# Mutating an antibody Fv against an NAD-binding protein

The target is an NAD-binding protein from an Actinomycetes bacterium.

Target sequence: MVHMGDLGSGLIAKLARNVVQYGSWLAAFEGQRIAEAAGIELSKLAAVIRASDAKIGGASTLMFRPTVAPMGPDDHEGLVGAMRAAAELAQKDLATALQTAAQLGLELPGALVTQKYCDSIFGVGEVL

Starting Fv, numbered sequentially along each chain: VH: EVQLQQSGAELVKAGASVKLSCPASGLTDIVNILHWVKQRPEQGLEWIGRIIFKTGDTKFDPKFQGKATITADTSSNTAYLQLSSLTSEDTAVYYCARLILNDENYWGQGTTLTVSS VL: DIQMTQSSSSFSVSLGDRVTITCKATEDVSNVLAWYQQKPGSAPRLLISGGKYLQTGVPSRFSGSGSGKDYTLSITSLQTEDVATYYCQQSSPRGFTFGGGTKLEIK

Every structure and binding outcome here is a computational prediction, not a laboratory measurement.

## Heavy I30W/R50H, light Y53T/F96Y

In the starting design, our first parent, heavy I30 grazes target I40 and heavy R50 hydrogen-bonds to the backbone of target Q103. Light Y53 rests on target Q91, K92 and A95, and light F96 on target Q103.

Predicted binding moves sharply downward, so the parent stays. The candidate has no reliable pose. Histidine may be too short to keep arginine's bond, but any of these mutations could be responsible.

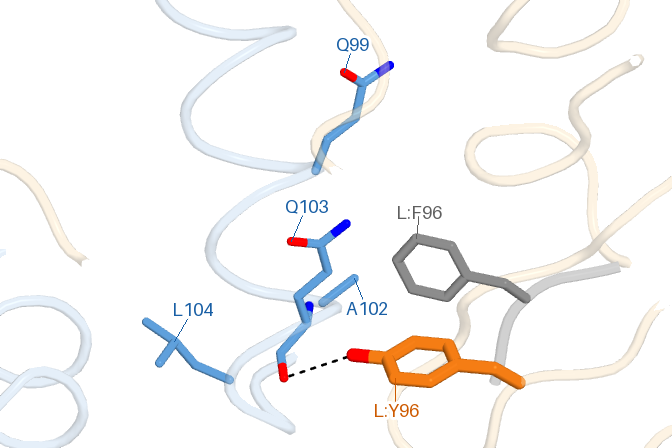
Light F96Y near target Q99, A102, Q103 and L104, with the old side chain gray, the new orange and the target blue. Each close-up shows one of several predicted models, with close polar atoms joined by dashes; the text goes by what most predictions agree on, which may be fewer bonds.

## Heavy T55S, light N31R/G50P/S91N

Heavy T55 and light G50 brush target A37 and A95, respectively. Light N31 contacts target L98 and L112 and hydrogen-bonds to Q115, while light S91 meets target Q99.

The model predicts impaired binding. Without a trustworthy pose, crowding by arginine or loop strain from proline remains a guess.

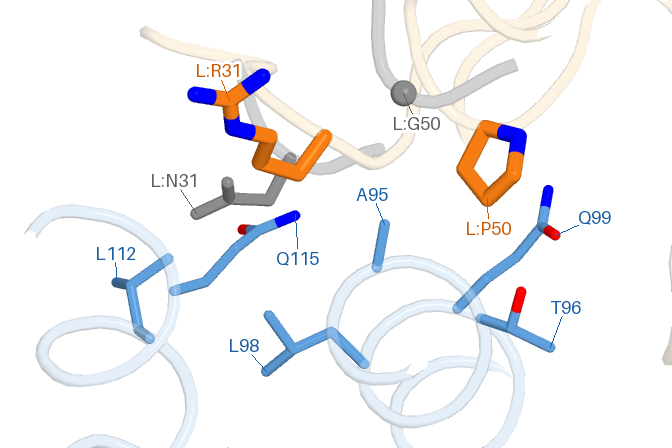
Light N31R/G50P beside target A95, L98, L112 and Q115.

## Heavy L101V

Heavy L101, in CDR-H3, lies against target Q99.

The candidate is predicted to bind more tightly and becomes the parent. Valine makes no lasting target contact, and light N31 loses its packing on target L98 and its bond to Q115. These contacts do not explain the gain.

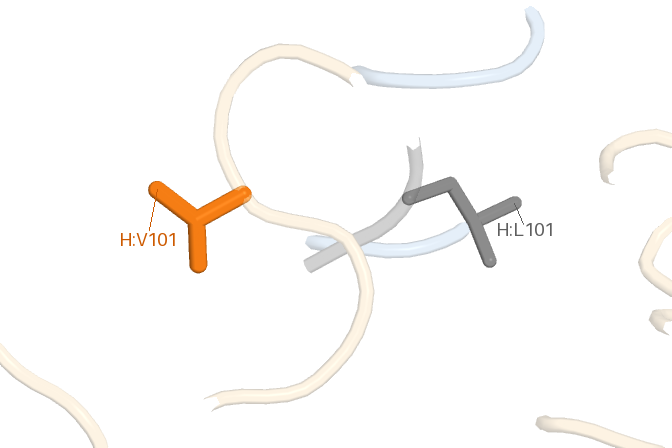
Heavy L101V, with the old binder laid onto the new pose.

## Light P93R

Light P93, in CDR-L3, nestles against target A102 and the adjoining loop at G105, L106 and E107.

The mutation is computed to reduce affinity. No dependable pose emerges, but a compact, rigid ring plausibly suits this patch better than a long, charged chain.

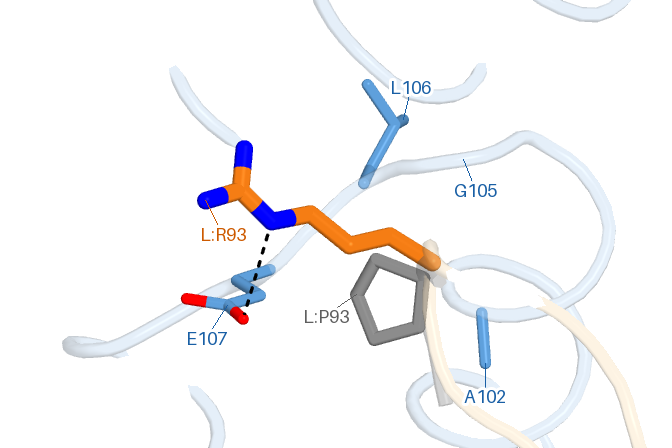
Light P93R beside target A102, G105, L106 and E107.

## Heavy I33K/R50E, light Y53V/S91I

Heavy I33 covers target Q103 and L104, and heavy R50 bonds to that glutamine's backbone. Light Y53 contacts target K92 and A95, and light S91 hydrogen-bonds to target Q99.

The modelled complex seems far more loosely bound, and its pose is uncertain. Burying lysine is costly, and glutamate cannot replace arginine as a hydrogen-bond donor, so both may contribute.

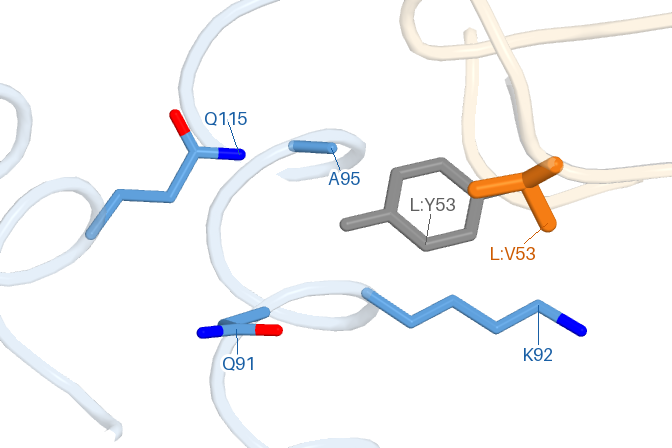
Light Y53V, laid onto the parent's pose, near target Q91, K92 and A95.

## Heavy V31I

Heavy V31, in CDR-H1, touches target A38 and I40.

Predicted binding moves neither up nor down, so valine stays. Isoleucine keeps only the target A38 contact, suggesting that extra bulk buys nothing here.

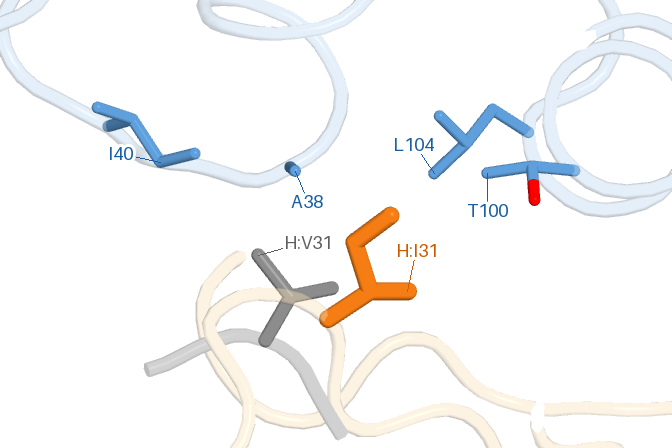
Heavy V31I among target A38, I40, T100 and L104.

## Heavy N102D/N105D, light S30N/V32L

Heavy N102 skims target T96, and heavy N105 has no stable partner on the target. In CDR-L1, light S30 contacts target L112 and light V32 contacts target Q99.

The model returns improved binding, and all these mutations carry forward. Light N30 keeps target L112, while light L32 now meets target L98, a hydrophobic pairing. Neither new aspartate holds a target contact, but heavy D103 gains a salt bridge to target K92. The backbone bond to target Q103 passes from heavy L99 to heavy I100. Packing and charge pairing may both help, though no mutation is isolated.

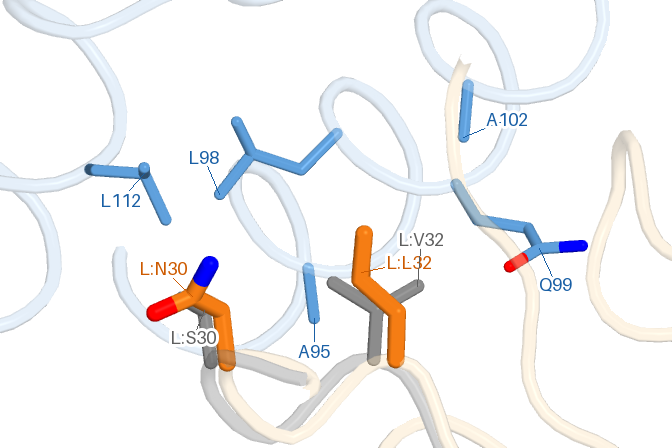
Light S30N/V32L near target L98, Q99 and L112.

## Heavy T55D/I100N, light P93N

Heavy T55 lightly touches target A37 and G39. Heavy I100 leans on target Q99 and bonds through its backbone to Q103. Light P93 occupies its patch beside target A102.

This candidate is expected to be looser than the parent. Heavy D55 has no steady contact, heavy N100 keeps target Q99 and bonds to the T96 backbone, and heavy L99 reclaims the bond to target Q103. Light N93 retains only target G105 and E107. Lost proline packing may outweigh the new hydrogen bond.

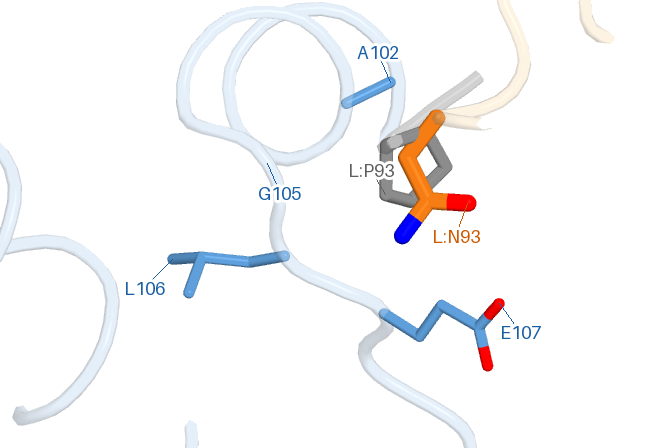
Light P93N beside target A102, G105, L106 and E107.

## Heavy I30T, light K52R/Y53F

Heavy I30 just reaches target I40. In CDR-L2, light K52 has no lasting target contact, while light Y53 lies on target K92 and A95.

The combination is predicted to enhance affinity and becomes the parent. Heavy T30 holds no contact. Light R52 forms a salt bridge with target E88 and a hydrogen bond with Q91, and light F53 spans target Q91, K92 and A95. Arginine's broad charged tip and the neighboring ring probably complement this helix, but their shares cannot be separated.

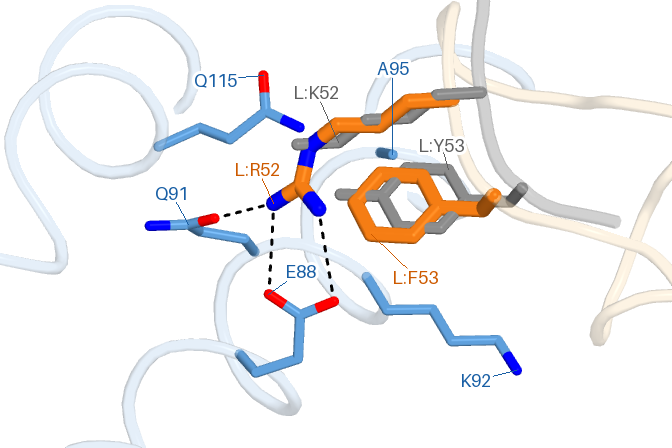
Light K52R/Y53F beside target E88, Q91, K92 and A95.

## Light F53P/S91F/P93G

Light F53 covers target Q91, K92 and A95, light S91 touches and hydrogen-bonds to target Q99, and light P93 meets target A102 and G105 through E107.

The computed complex seems much more loosely bound. Light P53 keeps only target K92, light G93 scarcely reaches target A102, and the bridge to target E88 disappears. Light F91 contacts target Q99 and Q103, and light L32 and G50 also engage target Q99, apparently without making up the losses.

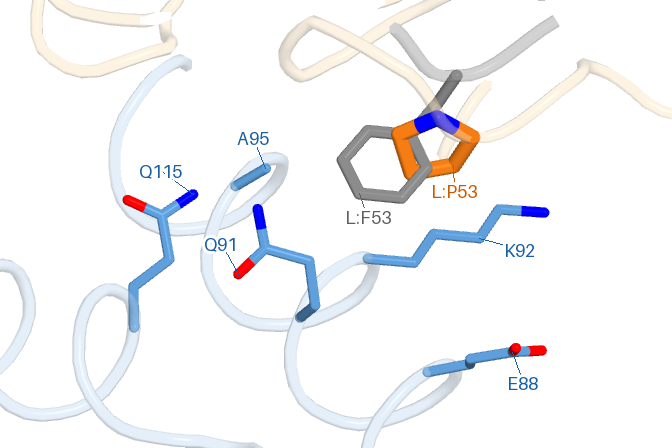
Light F53P near target E88, Q91, K92 and A95.

## Heavy D102I/D103E, light S91D/F96Y

Heavy D102 has no steady target contact, whereas heavy D103 pairs with target K92. Light S91 bonds to target Q99, and light F96 rests on target A102 and Q103.

Modelled binding falls steeply. Heavy E103 loses the salt bridge despite keeping its charge, and heavy I100 leaves target Q99. Heavy I102 only brushes target T96 and T100, as light D91 does target Q99 and A102. Light Y96 keeps target Q103. The broken bridge and a poorly partnered charge at light 91 are plausible causes.

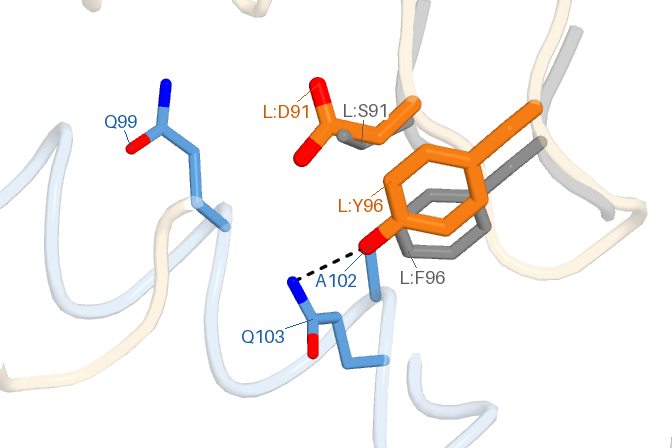
Light S91D/F96Y beside target Q99, A102 and Q103.

## Heavy I100L, light S91V/F96L

Heavy I100 and light S91 both contact target Q99, the serine with a hydrogen bond. The heavy I100 backbone bonds to target Q103, and light F96 touches target A102 and Q103.

The prediction is improved binding, making this the parent. Heavy L100 and light V91 sit against target Q99, while light L96 has no persistent contact. The backbones of heavy L99 and light G50 gain bonds to target Q103 and Q99, respectively. Together, the mutations may let the loops settle more favorably.

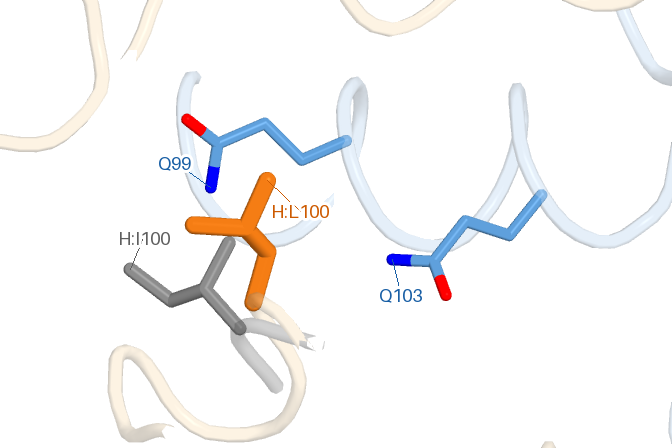
Heavy I100L beside target Q99 and Q103.

## Light L32F

Light L32 lies against target L98.

The model flags this candidate as probably looser. Phenylalanine reaches target L98, Q99 and L112, and light V91 gains target A102, yet heavy K54 loses its bond to the target G39 backbone. The larger ring may shift the whole Fv, so richer local packing need not help.

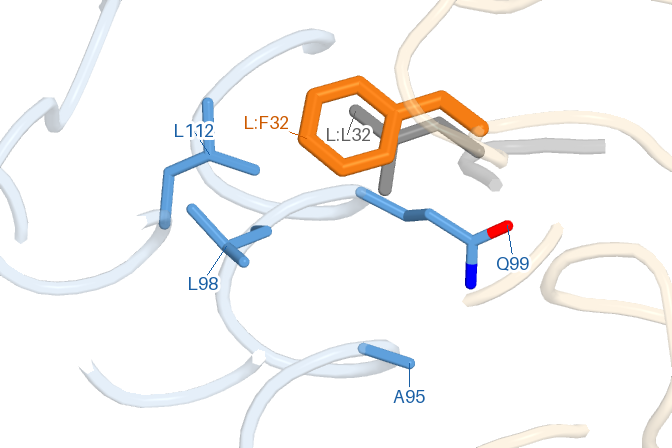
Light L32F among target A95, L98, Q99 and L112.

## Heavy I52T, light L32T/G50D

Heavy I52 and light L32 contact target L104 and L98, respectively. The light G50 backbone bonds to target Q99.

This set is predicted to reduce affinity greatly. Heavy T52 moves to target A38, light T32 merely grazes target Q99, and light D50 trades its bond for contact with target A95. The bridge to target E88 and ring packing on target Q91 vanish. Threonines probably suit the target's leucines poorly, and aspartate may displace CDR-L2.

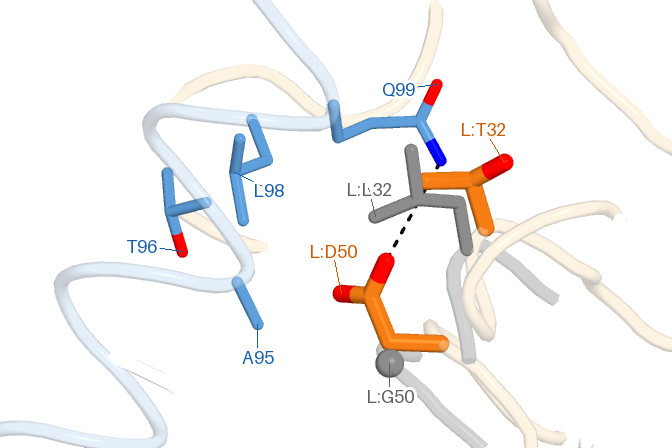
Light L32T/G50D near target A95, T96, L98 and Q99.

## Light F53D

Light F53 lies across target Q91, K92 and A95.

The predicted complex seems far more loosely bound. Aspartate only skims target K92 and A95, light R52 loses target E88 and Q91, and heavy K54 loses its bond to target G39. A nearby lysine might seem to invite an acid, but the ring apparently matters more, perhaps also by positioning light R52.

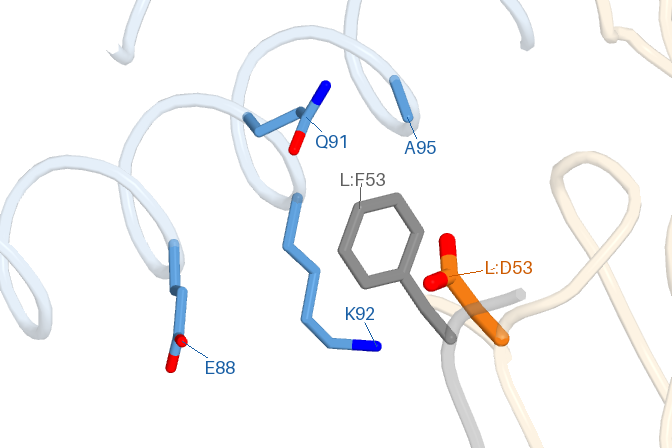
Light F53D beside target E88, Q91, K92 and A95.

## What this target wants

The best design comes from heavy I100L with light S91V/F96L and is predicted to bind far better than the start. Altogether it carries heavy I30T/I100L/L101V/N102D/N105D and light S30N/V32L/K52R/Y53F/S91V/F96L.

Final Fv: VH: EVQLQQSGAELVKAGASVKLSCPASGLTDTVNILHWVKQRPEQGLEWIGRIIFKTGDTKFDPKFQGKATITADTSSNTAYLQLSSLTSEDTAVYYCARLLVDDEDYWGQGTTLTVSS VL: DIQMTQSSSSFSVSLGDRVTITCKATEDVNNLLAWYQQKPGSAPRLLISGGRFLQTGVPSRFSGSGSGKDYTLSITSLQTEDVATYYCQQVSPRGLTFGGGTKLEIK

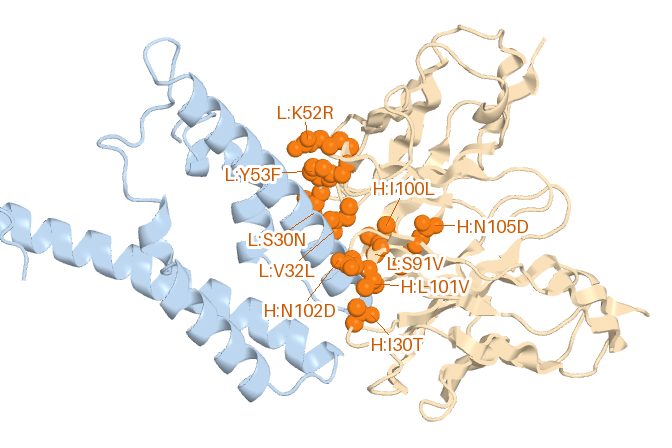
The final complex, with the target pale blue, the binder pale orange and mutated side chains as orange spheres.

The predictions favor an aromatic ring at light 53, proline at light 93, leucine over phenylalanine at light 32, and valine over leucine at heavy 101, each supported by a single mutation. Combined mutations suggest pairing light R52 with target E88 and heavy D103 with target K92, and surrounding target Q99 with aliphatic heavy L100 and light V91 plus the light G50 backbone.

The favored design also preserves hydrogen bonds from heavy H35 and R50 to target Q103 and from heavy K54 to target G39, with hydrophobic heavy I33 and I52 on target L104. The predictions disfavor candidates that swap such packing residues for polar or charged ones, or that gain local contacts at the expense of bonds elsewhere.